A minibinder against a PknH-like extracellular domain

The target was a PknH-like extracellular domain-containing protein from Phenylobacterium sp., possibly represented by a single domain, and the binder was a 68-residue miniprotein.

Target sequence: MAISGLAAPTQAATLQDENLLLPIPPGFKVGSQGSQGPGTTIMEFVPASESVDAWSQMVTQQIFHGRKDDPPDGLPTLMSSNWKTACPGGAAQRLGAEVENGYPAVVWAFICPRNPQTGKPENMWIKVISGSDSLYSVQFAIRSEFTADAARSALAYLRRVTVCDTRRADRACPKGM

Starting binder: MIVIPVIKDGKPYLAINSNYPKKTLEEEERDFKYWKPPPRTPGNKLVMQLLAPILEKMKKEDRRRKKR

Structure prediction before any mutation:
Amino acid sequence: MAISGLAAPTQAATLQDENLLLPIPPGFKVGSQGSQGPGTTIMEFVPASESVDAWSQMVTQQIFHGRKDDPPDGLPTLMSSNWKTACPGGAAQRLGAEVENGYPAVVWAFICPRNPQTGKPENMWIKVISGSDSLYSVQFAIRSEFTADAARSALAYLRRVTVCDTRRADRACPKGM
Amino acid sequence: MIVIPVIKDGKPYLAINSNYPKKTLEEEERDFKYWKPPPRTPGNKLVMQLLAPILEKMKKEDRRRKKR
């Protein structure tokens, strides 16, 4: 049995090295967290009154540890090549790319009018950030219709997602608490 | 996994640390061979259906780079 991946706080639980900076969505809670395989961790956030088994909105963050300087389009490209099989009538679209705090990042939209397993829409926007130590993924997903307002809300949230590194002034982190 | 609350631009964030214990190639292959995914529940996101083949492809790429 592997020992838990959570380390005791080192030297007063301050920020160290490279970190994903994830905004806390108002009214959400952590619904689940853990491992998705060797070197891959995940956290899922849902509205406080819901659960990972029954949700209307979900924020998911994943860290693919050790994937240094991995091109950020790789993950969504692989997702897009199988998206229509998972969701007939669905679509995937690259929305753009930029460098944020010194890190290359991309944003894609994935549209599913009807998830066959739930009978409901399932639309999501994903930001992928190429880090020096790891690859970072953050998704905002909804089980309601794709609308311009929903897209605007998801993109506004994802715009605030960044990565920082305490070892580099040109990739500065906020001061920790 | 180390998660630290921080304030940025007057708003709350979680800082989720990238550090992960280094493993030898043998240890990674052993962990992968016996690793099992968490149980999937009804209502899991559509993207989770795609993750197993993606993770396998990423792992194969890692092995090729390490065996060089």

The site combined an exposed strand edge, around target L20 and L22, with loops and a largely nonpolar helical surface around target M79 and W83. The starting binder paired its second strand with that edge and laid its second helix across the nonpolar surface. All structures and binding outcomes described here were computed predictions, not measurements.

1. The L55I mutant matched the starting design in predicted binding and was not kept. In the second helix, leucine had rested against target Q36 and T40, whereas isoleucine only grazed Q36 and F64. Close packing here apparently contributed little.

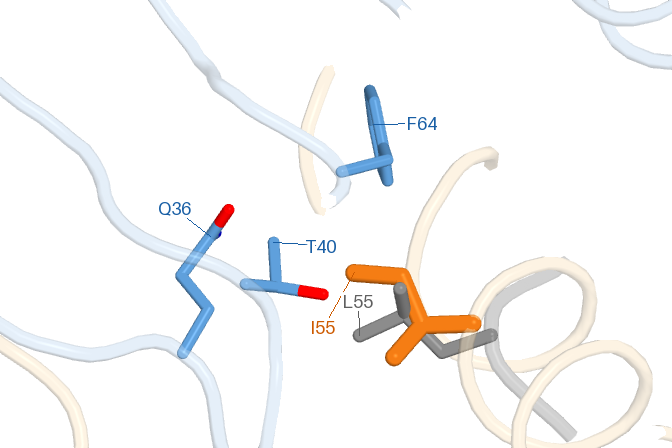
Binder L55I near target Q36, T40 and F64, with the old side chain gray, the new one orange and target residues blue. Here and below, any dashes link polar atoms that lie close in one sampled model; the text counts only contacts that most of the models share.

2. L14R+N19H+Q49W+M58E made the modelled binding worse, and the set was dropped. Binder R14 kept its backbone bond to target L22 but brought a charge beside nonpolar I24 and F45. Binder H19 still bonded to target D17, W49 gained target M79 and W83, and E58 lost target F64 and R67. The pose also shifted, and no single edit could be blamed.

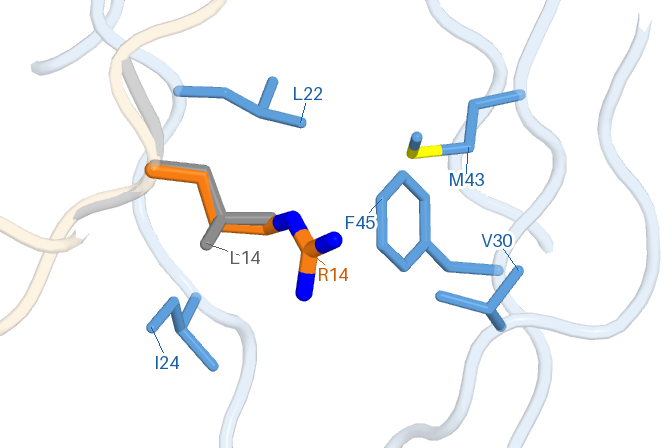
Binder L14R among target L22, I24, V30, M43 and F45.

3. N19Y gave a better predicted binder and became the running best. This loop residue exchanged a hydrogen bond to target D17 for a glancing contact with H65, which hardly explained the gain. The benefit may have been indirect: amid other gains and losses, binder T41 bonded to target E44 and binder P42 met target S32.

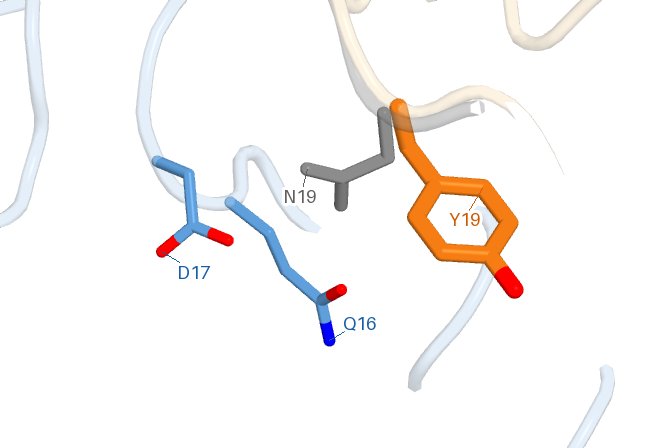
Binder N19Y beside target Q16 and D17.

4. With M1F installed, the binder was predicted to be far inferior, and methionine stayed. Both N-terminal side chains lay against target T41 and M43, but distant hydrogen bonds to target E44 disappeared. The rigid ring may have seated the binder differently from the flexible methionine.

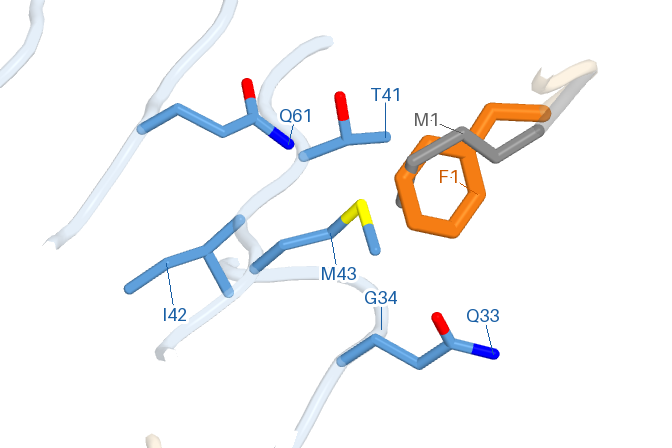
Binder M1F near target T41, M43 and their neighbors.

5. The V3W+I4F+A15W+E61W mutant fell far below the running best in predicted binding and was discarded. In the strands, binder W3 bonded to target Q33, F4 added target A13, and W15 spread over target L15, L21, C164 and their neighbors. In the second helix, binder W61 met target L78 but gave up a salt bridge to target R67. Added bulk and contact did not help as a set, though the individual effects remained unresolved.

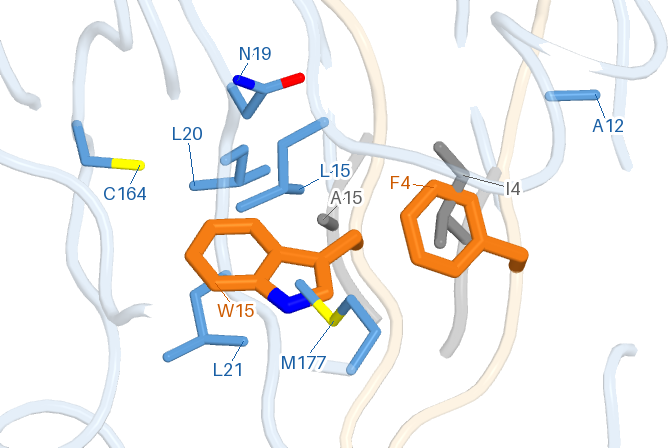
Binder A15W and I4F near target L15, N19, L20, L21, C164 and M177.

6. P42I made the modelled binding far better and was carried forward with N19Y. At the start of the second helix, proline had touched target S32 and V52. In a shifted pose, isoleucine nestled among target W83, C112, N115 and E122, where binder L46 had sat in the starting design, and its backbone bonded to E122. A branched nonpolar side chain and an amide hydrogen, which proline lacks, plausibly favored this arrangement.

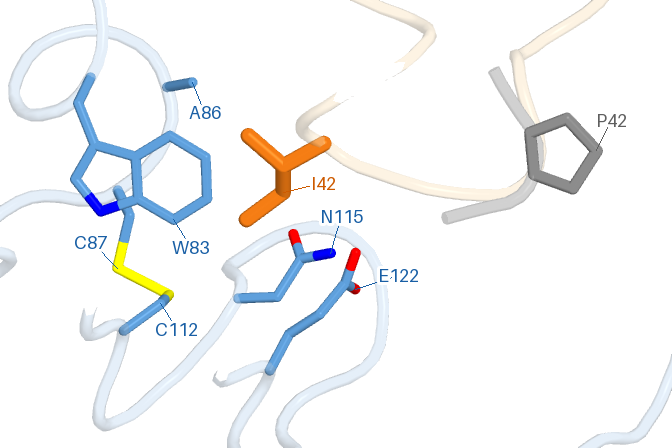
Binder P42I among target W83, C112, N115 and E122, with the old binder laid onto the new pose.

7. Y13F brought essentially no change in predicted binding and was not kept. The second-strand ring still covered target L21, L22, P23 and R160. Only the hydrogen bond to R160 vanished, suggesting that the hydroxyl was dispensable.

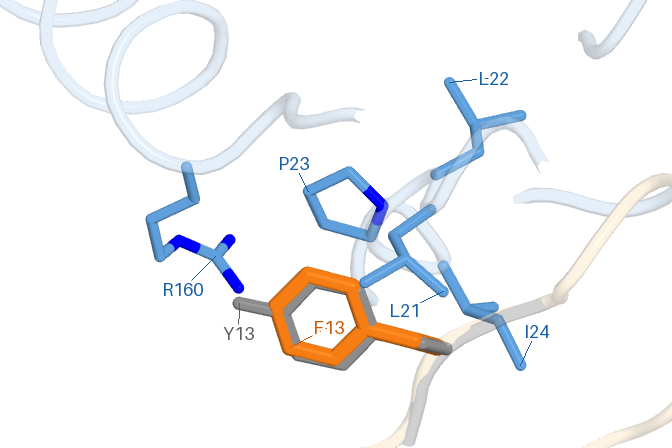
Binder Y13F against target L21 to I24 and R160.

8. With I54V installed, the binder was predicted to be about equivalent, and isoleucine stayed. Both second-helix side chains reached target P38, so the extra carbon seemed unnecessary.

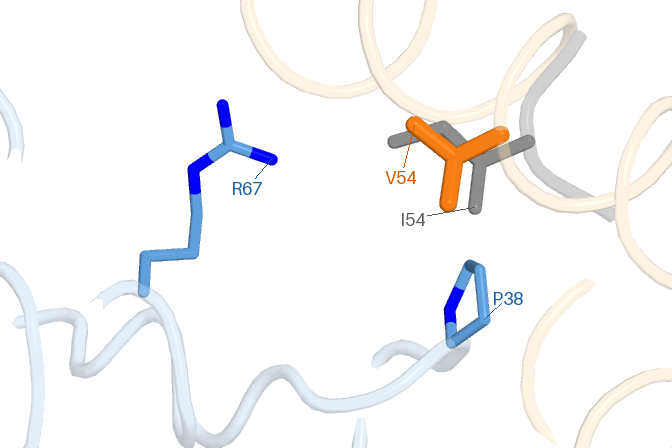
Binder I54V near target P38 and R67.

9. The I16Y mutant greatly underperformed the running best in computed binding and was rejected. This second-strand position kept its backbone bond to target L20 and its contacts with L20, L22, M43, Q61 and I63, but binder M1 and S18 lost packing elsewhere. A larger, polar-tipped ring probably fitted this mostly nonpolar patch poorly.

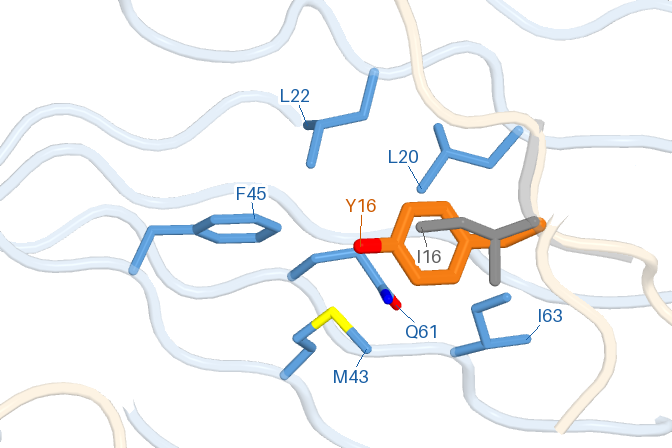
Binder I16Y among target L20, L22, M43, F45, Q61 and I63.

10. E28P made the modelled binding far worse and was dropped. Proline still touched target P38 but lost glutamate's hydrogen bond to the backbone of target G39, and binder K23 lost its bond to target S35. Proline may also have distorted the first helix, in which it sat.

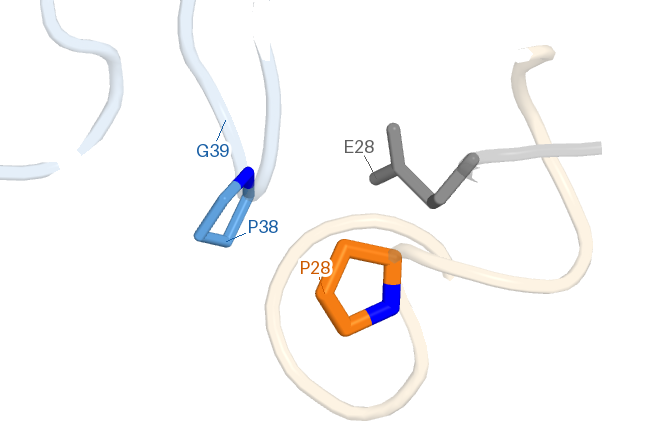
Binder E28P beside target P38 and G39, with the old binder laid onto the new pose.

11. E28L+W35M+R40W+L46Y gave a far worse predicted binder and was discarded. Binder loop residue R40 had formed a salt bridge with target E44 and hydrogen bonds with S32 and W55, whereas tryptophan merely brushed target E122 and R143. Binder L28 and M35 lost bonds to the backbones of target G39 and S35, respectively, while Y46 left target M79 and W83 and bonded to N82. Losing the arginine was a plausible cause, but it was not tested alone.

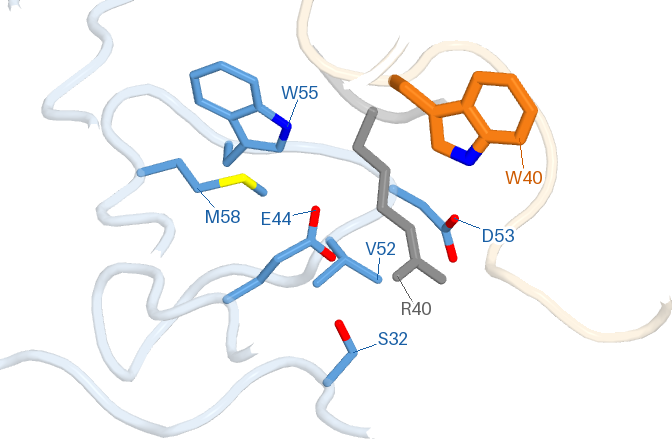
Binder R40W near target S32, E44, V52, D53, W55 and M58.

12. With P12E installed, predicted binding was about equivalent, and proline stayed. Glutamate preserved the second strand's backbone bond to target I24 while losing the packing against it, which suggested that this packing mattered little.

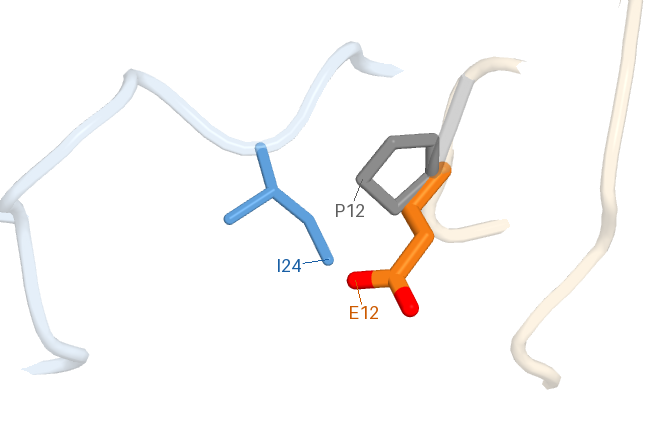
Binder P12E beside target I24.

13. The I42V mutant roughly matched the running best in predicted binding and was not adopted. Valine lost target C112 but retained W83, N115 and E122, including the backbone bond. This fitted the inference that either branched side chain could occupy the pocket.

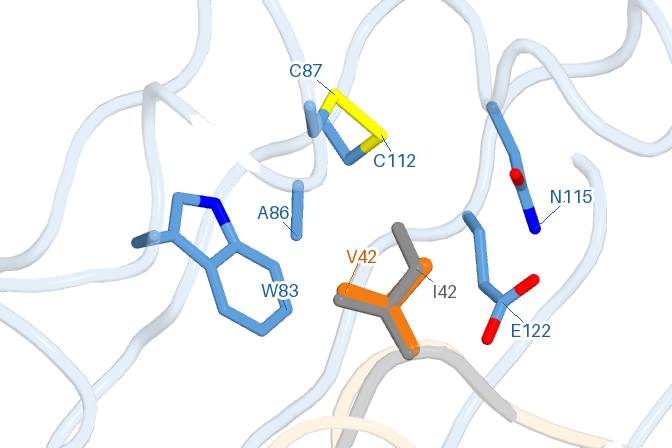
Binder I42V among target W83, C112, N115 and E122.

14. L51I made the modelled binding far worse and was rejected. Both isomers touched target Q36 and T40 from the second helix, so the local contacts did not explain the loss. Branching nearer the backbone may have nudged the interface, since binder K23 and D31 both lost target S35.

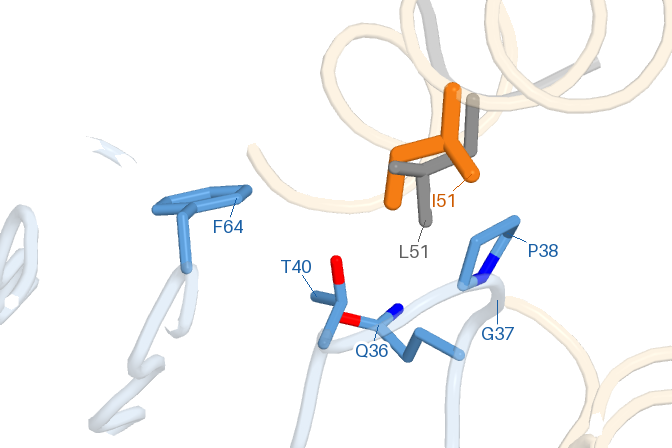
Binder L51I near target Q36, G37, P38, T40 and F64.

15. S18Q+K33L+K36A+P53K gave a better predicted binder and became the running best. In the loops, binder Q18 kept backbone bonds to target E18 and H65 and newly reached D17 and D133, while binder A36 met target Q36. Binder N17 also gained hydrogen bonds to target D17 and E18. Binder positions 33 and 53 had no lasting target contact before or after, although removing proline may have steadied the second helix. The credit belonged to the set as a whole.

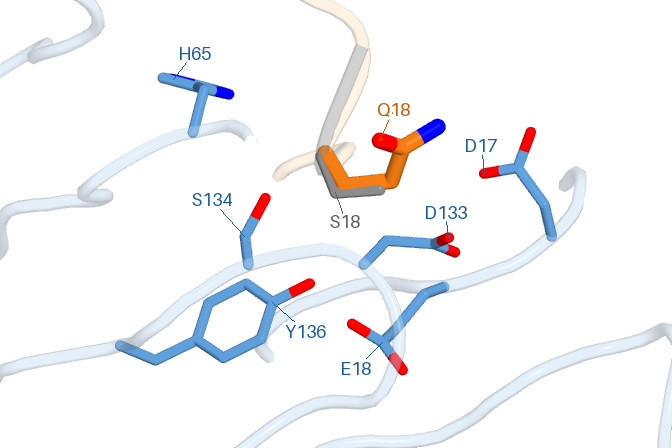
Binder S18Q among target D17, E18, H65, D133, S134 and Y136.

16. With V3A installed, the binder was predicted to be about equivalent, and valine stayed. This first-strand residue had only skimmed target M43, so shortening it apparently sacrificed little.

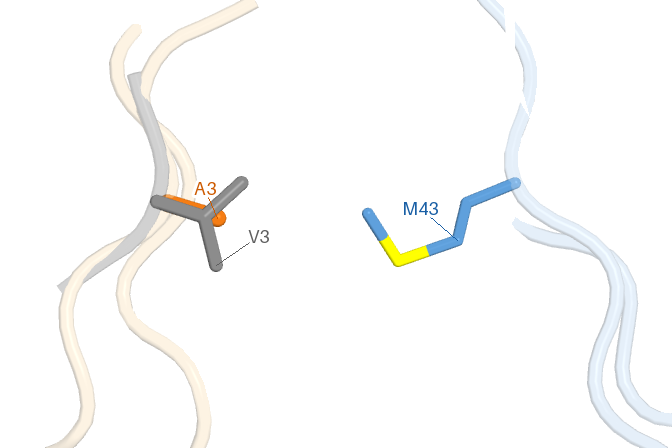
Binder V3A near target M43.

17. The K23R mutant was level with the running best in computed binding and was not kept. The loop lysine's hydrogen bond to target S35 dwindled to a faint contact, suggesting that this bond alone was not decisive.

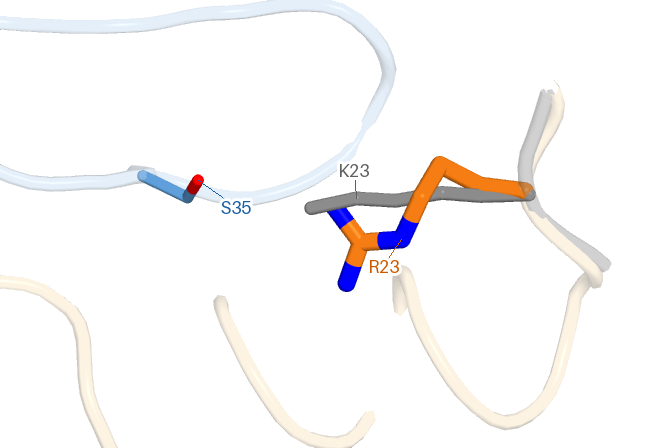
Binder K23R beside target S35.

The best design overall was mutant 15, which carried S18Q+N19Y+K33L+K36A+P42I+P53K and was predicted to bind far better than the start.

Final binder: MIVIPVIKDGKPYLAINQYYPKKTLEEEERDFLYWAPPPRTIGNKLVMQLLAKILEKMKKEDRRRKKR

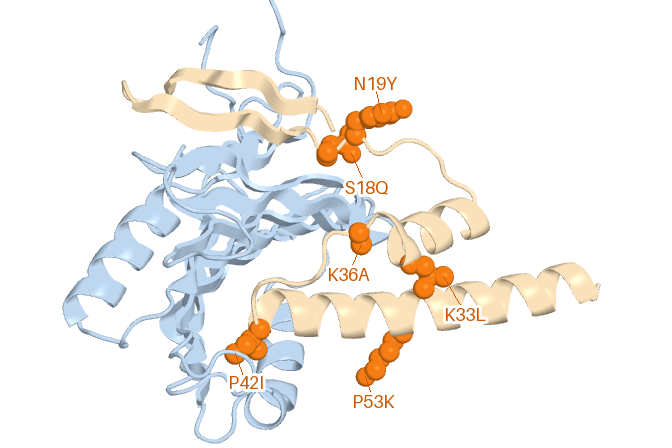
The final complex, with the target pale blue, the binder pale orange and side chains that differ from the start as orange spheres.

The predictions favored a binder whose residues 12 to 18 paired by backbone bonds with target E18 to I24, presenting an aromatic ring at 13 and aliphatic side chains at 14 and 16. They also favored isoleucine or valine at binder 42, beside target W83 and E122, along with leucine at binder 51, methionine at 1 and tyrosine at 19. Binder E28 facing target G39, R40 facing target E44 and D53, and Q18 supplied polar contacts, although the evidence for the last two came from combined edits. Binder positions 3, 12, 23, 54 and 55 tolerated the edits tried. The changes to avoid, by these predictions, were phenylalanine at 1, tyrosine at 16, proline at 28, isoleucine at 51, and several bulky aromatic residues added at once.